The target was the uncharacterized protein MJ0298 from Methanocaldococcus jannaschii.

Target sequence: MKALILYKSIHHKNTEKIAKTIADELNADIYNIDKVSPDIIENYDLIGFGSGIYFGKHHKSIFKFLDKISKTNKKAFIFSTAGFPFLKSMFHKELRDKLKSKGFEILGEFCCKGYHTYGIFKLFGGLNKNHPNEDDIKKAKEFAKSILKN

Starting minibinder sequence: DRLEELLKGLPELYDYSYGMIKMRVDYYKESKESKKEEVLKNLIRLIKIFANAFKRLLEMIIKAIKEEQ

A model of the two together, with the target as the first chain:
Amino acid sequence: MKALILYKSIHHKNTEKIAKTIADELNADIYNIDKVSPDIIENYDLIGFGSGIYFGKHHKSIFKFLDKISKTNKKAFIFSTAGFPFLKSMFHKELRDKLKSKGFEILGEFCCKGYHTYGIFKLFGGLNKNHPNEDDIKKAKEFAKSILKN
Amino acid sequence: DRLEELLKGLPELYDYSYGMIKMRVDYYKESKESKKEEVLKNLIRLIKIFANAFKRLLEMIIKAIKEEQ
């Protein structure tokens, strides 16, 4: 299965770190989603999509990319970094629905803590300092292995 | 100054916490009955996190007021 990871990472490289971990485990190609054209997915069987969570959902760049894609039967997975990863099911809802509308089969979803210093969290010295940490990396590797078993 | 920066934090924390809690409450109302217990547990966890955040901010404000002596 030839795998591709597309990510958007803005603050503290939270999502980039997770994306690289998953890509290494899957032996996947990896790109910043803003740096590639939508037709790149034609060369792959499995596409991972990931970003930080903004206003309760993935970064708009992910959705803009998907708007340019014709319907497909390829496989996908979803990942994110968030202030409150226990809310993953809600945070992923819009991307999950969008991928299904494009015909993707979603093999799994992953979310872990990311470090945030934006806005009010700066006053507290940040949220989730030192995250993603080694335990988060271990869980991302386990997630990638679970994707391979599909 | 430090105190004024902290005071501006109150409306920011309110806006952020309201947005997050509102989204989760709406999610709970739309959840299937078999999922409602889990969704509620996570909503309560979120509420407790913000309650503690407000407490910490107010403590920082009190400390800043005392330090202006």

All structures and binding outcomes described here were computed, and none was measured.

The first variant combined M20Y, R24W and Y27F in the binder's first helix with R45Y in its second. The starting design had no reliable placement on the target, so the original residues had no assignable contacts. Predicted binding remained equally poor, and the variant also lacked a settled position.

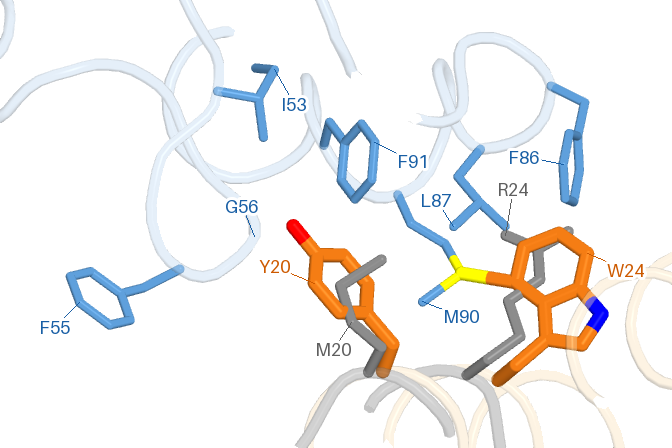
Binder mutations M20Y and R24W near target F55, F86, L87 and M90, with old side chains gray, new ones orange and target residues blue. These views use one predicted model apiece and draw its polar contacts as dashes; the text follows the consensus of the predictions, so the two can differ.

M20L was next joined to the second-helix mutations I49M, R56K and L57Y, again at positions without defined contacts. The calculation favored neither sequence. No dependable complex emerged, and the starting sequence remained the working design.

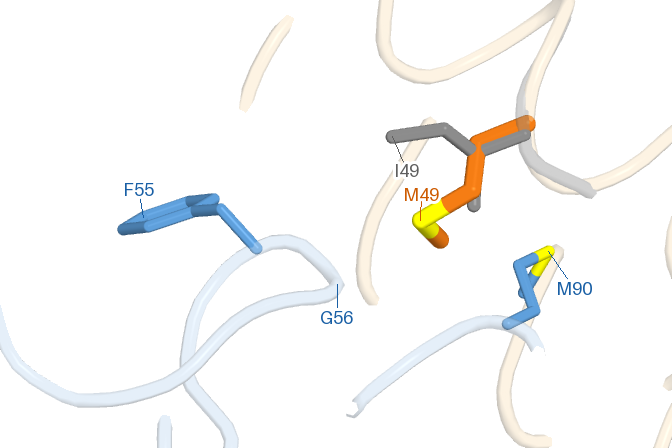
I49M near target F55, G56 and M90, with the old binder superimposed on the new pose.

A53F replaced a second-helix alanine that had no established partner. This variant came out far ahead in the prediction and became the working design. The binder now adopted a defined position, with F53 against target F121 and F124. The ring probably supplied an aromatic anchor that a methyl group was too small to provide.

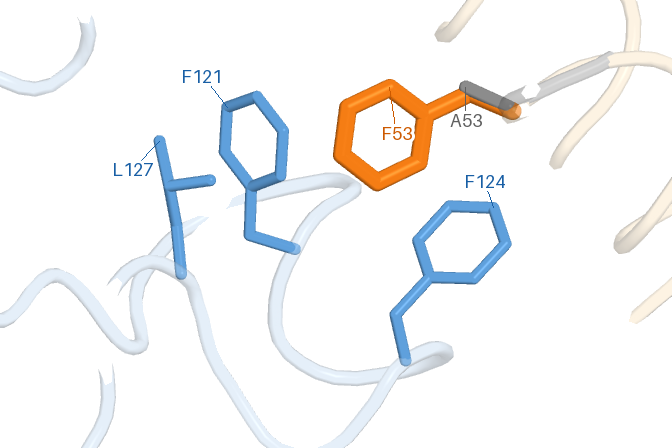
A53F beside target F121, F124 and L127.

G9Y, R24W, N42L and I49M were then introduced together. G9 had grazed target I120 and L123, R24 had rested on L87 and M90, N42 had hydrogen-bonded to the F86 backbone, and I49 had touched F84 and F86. Predicted binding was much weaker, and the binder could no longer be placed reliably. Added bulk may have disrupted the fit, although no single mutation could be blamed.

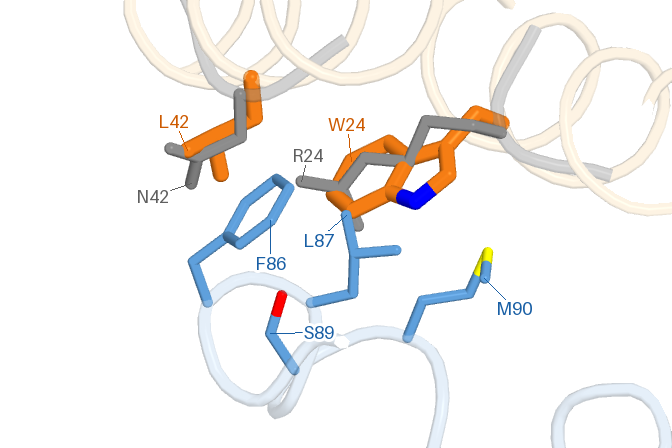
R24W and N42L near target F86, L87, S89 and M90.

R24Q altered only the first-helix arginine lying against target L87 and M90. Predicted affinity increased, and the mutation was carried forward. Glutamine kept both contacts, while binder Y27 gained a hydrogen bond to the backbone of target S89. A shorter, uncharged side chain plausibly sat more comfortably beside these hydrophobic residues.

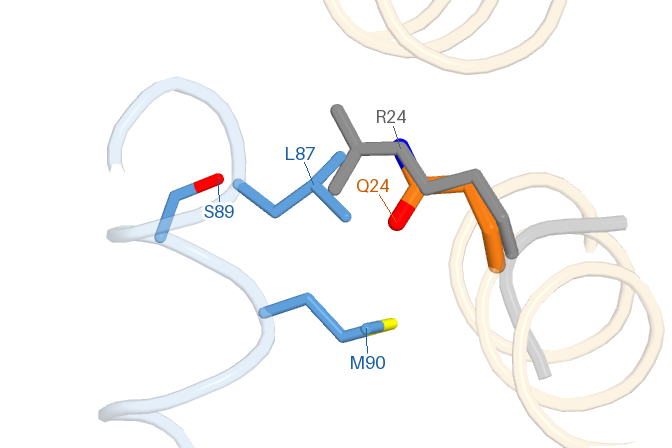
R24Q beside target L87, S89 and M90.

The next variant combined the reversion Q24R, at the contact with target L87 and M90, with Y27F, N42D and I49V. Y27 had touched target S89, M90 and K93, hydrogen-bonding to S89; N42 had bonded to the F86 backbone; and I49 had met F84 and F86. The calculation strongly disfavored this set. Those hydrogen bonds disappeared, F27 lost target K93, and V49 lost target F86, but this comparison alone could not identify the damaging mutation.

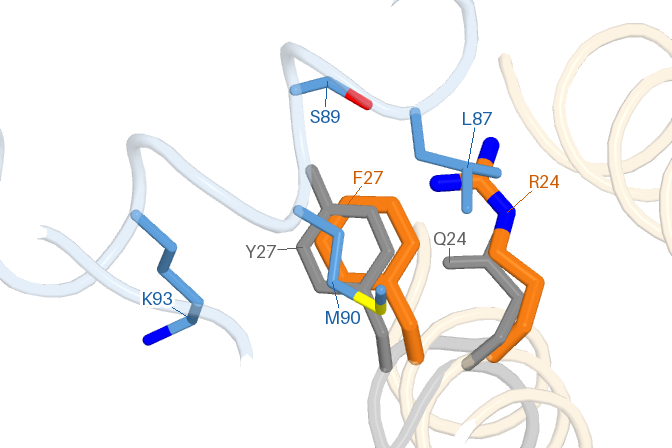
Y27F and Q24R near target L87, S89, M90 and K93.

Y16V removed a first-helix ring that leaned on target F121. Predicted binding was essentially unchanged, and the mutation was not kept. Valine still reached F121, and binder E12 gained a hydrogen bond to the backbone of target I120, suggesting that a smaller hydrophobic residue could suffice.

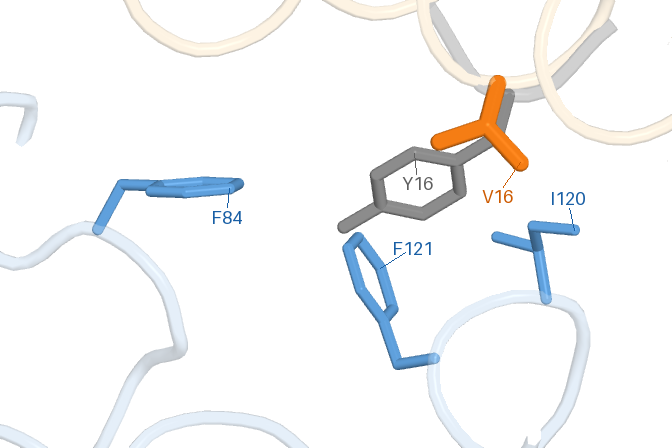
Y16V among target F84, I120 and F121.

In the second helix, R45Q replaced an arginine in contact with target F86. The variant came out about level in the prediction, so arginine stayed. Glutamine preserved the contact, which probably depended on the side chain's carbon atoms more than on its charge.

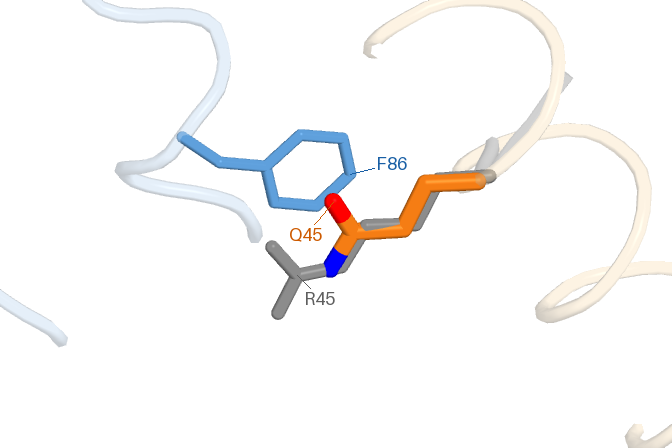
R45Q beside target F86.

Y16I, N42I, R56W and L57Y were tested as a group. Y16 had contacted target F121, N42 had bonded to the F86 backbone, and R56 and L57 had both touched F124. Predicted affinity decreased sharply, and no credible placement remained. Crowding around target F124 or loss of the asparagine's hydrogen bond could have contributed.

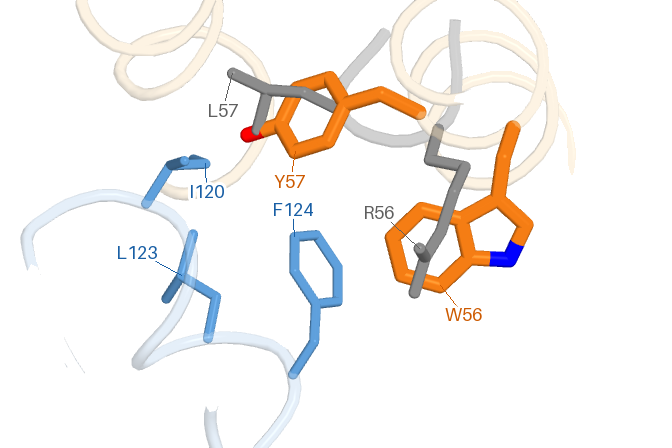
L57Y and R56W near target I120, L123 and F124.

R56W was then made alone, replacing the arginine against target F124. It came out behind in the prediction. Tryptophan still touched F124, but binder L57 no longer did, and binder Y27 lost a hydrogen bond to target S89. The large indole may have displaced its neighbor and shifted the binder.

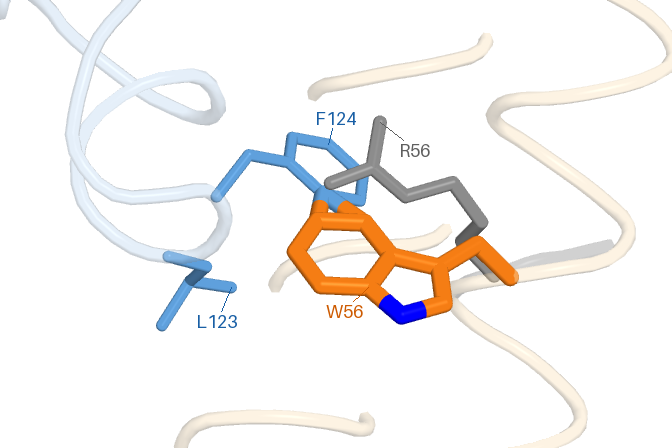
R56W beside target L123 and F124.

Q24F put an aromatic ring where glutamine had met target L87 and M90. Predicted binding was weaker. Both contacts persisted, while binder M20 exchanged target F84 for L87. Hydrophobicity alone therefore seemed insufficient at position 24, where a rigid ring may have disturbed nearby packing.

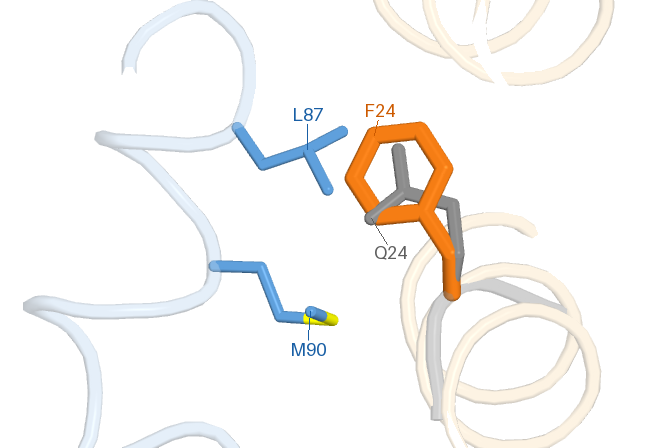
Q24F beside target L87 and M90.

M60W enlarged a second-helix residue resting on target F124. Predicted affinity hardly moved, and methionine was retained. Tryptophan held the contact while binder L57 lost it, and binder L6 reached target L123, so gains and losses may have balanced.

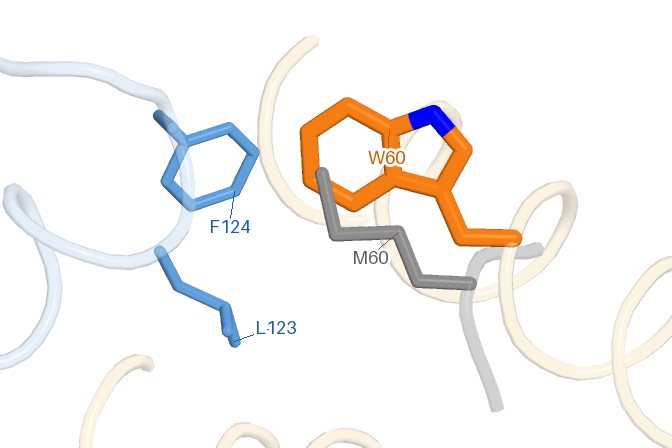
M60W beside target L123 and F124.

M23I changed the first-helix methionine that spanned target F55, G56 and M90. The mutation was disfavored by the calculation. Isoleucine kept only M90, and binder Y27 lost its hydrogen bond to the target S89 backbone. The shorter, branched side chain apparently could not reach the loop carrying F55 and G56.

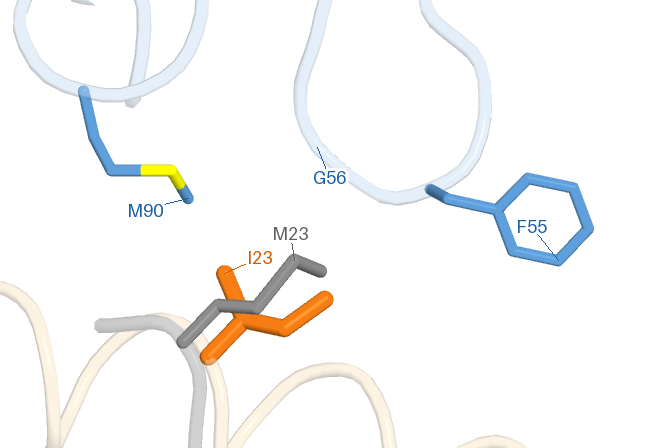
M23I near target F55, G56 and M90.

R56A truncated the arginine adjoining target F124. The prediction was about the same, and the working design stood. Alanine still touched F124, while binder F53 gained target F84 and L127. Position 56 thus appeared to tolerate losing bulk better than gaining it.

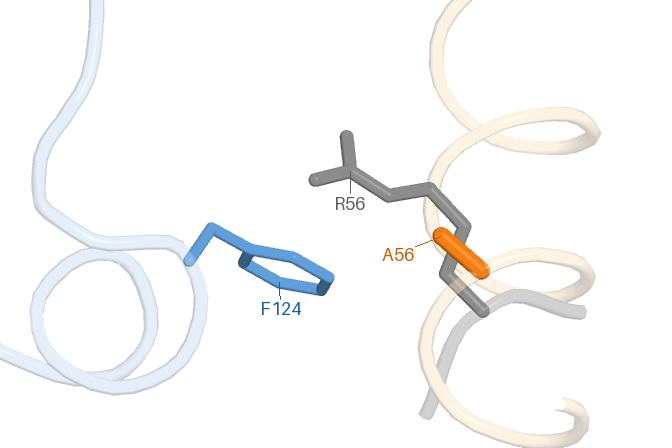
R56A beside target F124.

M60R introduced a charge where methionine had lain against target F124. Predicted binding showed little change, and the mutation was set aside. Arginine traded that packing for a hydrogen bond to the backbone of target L123, perhaps an even exchange.

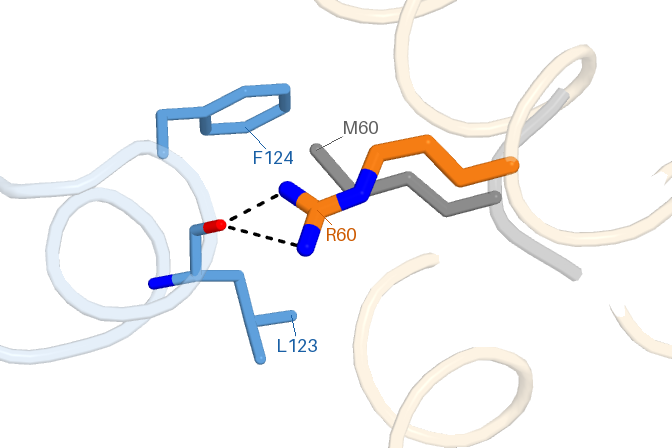
M60R beside target L123 and F124.

Y27F, N42D and I49V were next combined with L58F, leaving Q24 in place. Y27 had engaged target S89, M90 and K93, N42 the F86 backbone, and I49 both F84 and F86, whereas L58 had no consistent partner. This variant came out slightly ahead in the prediction and became the working design. Positions 27, 42 and 49 kept their packing partners, although the hydrogen bonds to target S89 and F86 were lost, and F58 made no lasting contact. Binder M20 gained target L87, and binder F53 gained target F84. Improved hydrophobic packing may have offset the lost bonds, but no individual mutation could be credited.

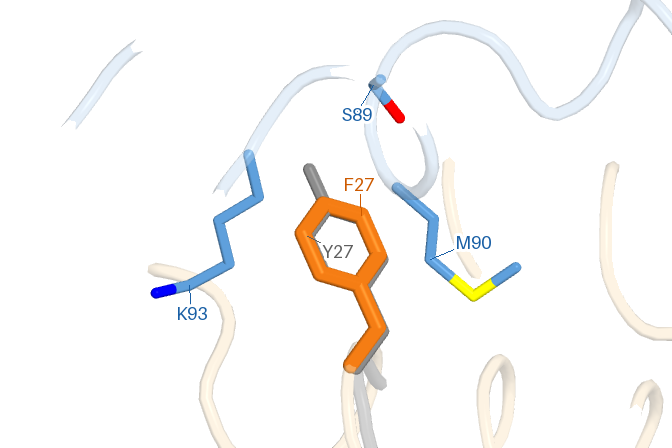
Y27F beside target S89, M90 and K93.

On this background, Q24R alone replaced the glutamine against target L87 and M90. Predicted affinity decreased greatly. Arginine kept both partners, but binder E12, Y16 and M20 lost target I120, F84 and L87, respectively. A long, charged residue here probably unsettled the first helix's packing, which also implicated Q24R in the earlier setback with Y27F, N42D and I49V.

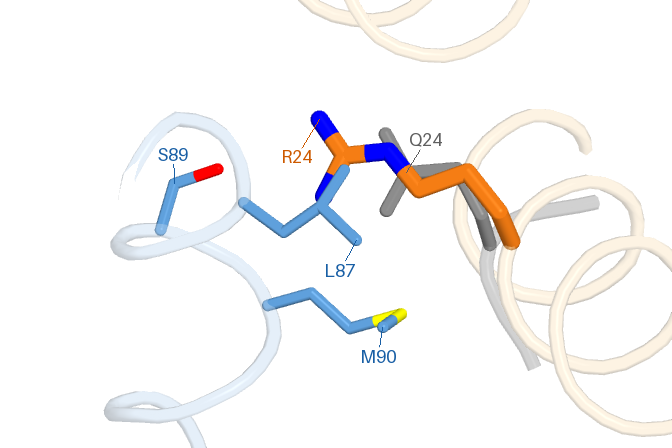
Q24R beside target L87, S89 and M90.

Another variant combined M23K, R45K, R56E and F58L. M23 had contacted target F55, G56 and M90, R45 had touched F86, R56 had touched F124, and F58 had no stable partner. The calculation showed no clear preference, and the set was not adopted. K23 kept target F55 and M90 but not G56, while K45 and E56 preserved their contacts and L58 stayed unengaged. Lysine's long, unbranched chain may have supplied the reach that isoleucine lacked at position 23.

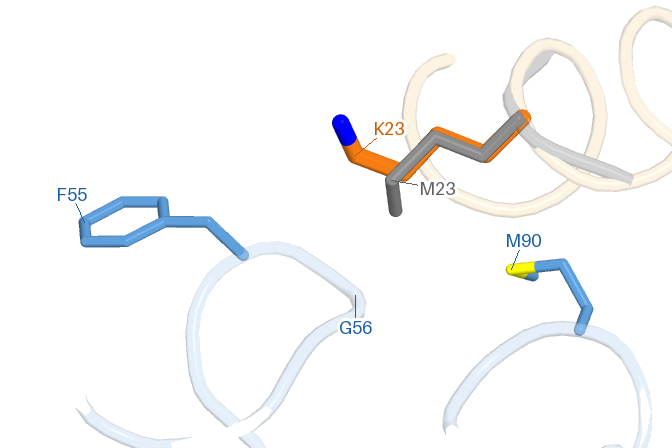
M23K near target F55, G56 and M90.

The best design overall carried R24Q, Y27F, N42D, I49V, A53F and L58F. Its predicted binding was far stronger than that of the starting design, and its interface was modelled with moderate confidence.

Final sequence: DRLEELLKGLPELYDYSYGMIKMQVDFYKESKESKKEEVLKDLIRLIKVFANFFKRLFEMIIKAIKEEQ

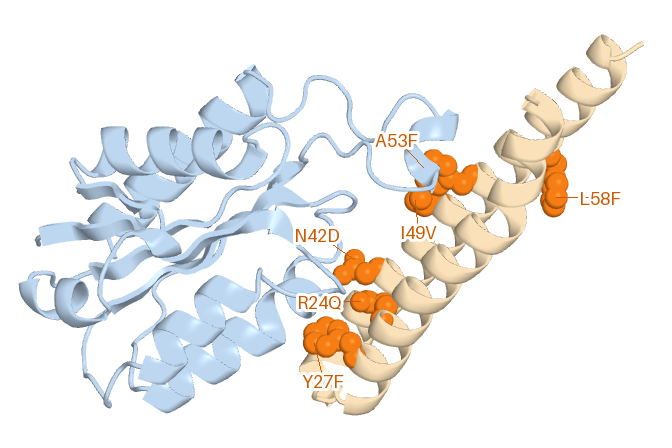
The final complex, with the target pale blue, the binder pale orange and side chains that differ from the start as orange spheres.

Taken together, the predictions favored a binder whose two helices covered a largely aromatic and hydrophobic target surface. The clearest preferences were phenylalanine at binder position 53, against target F84, F121 and F124, and neutral, moderately sized glutamine at 24, against target L87 and M90. Position 23 appeared to need a long, unbranched side chain reaching target F55. An aromatic residue at 27 covered target S89, M90 and K93, while binder L46, V49 and F50 lined the target loop from F84 to L87. Positions 16, 45 and 60 tolerated the single substitutions tried, and the hydrogen bonds from 27 and 42 seemed dispensable. The calculations disfavored arginine at 24 most strongly among single mutations, and also argued against phenylalanine at 24, isoleucine at 23 and tryptophan at 56.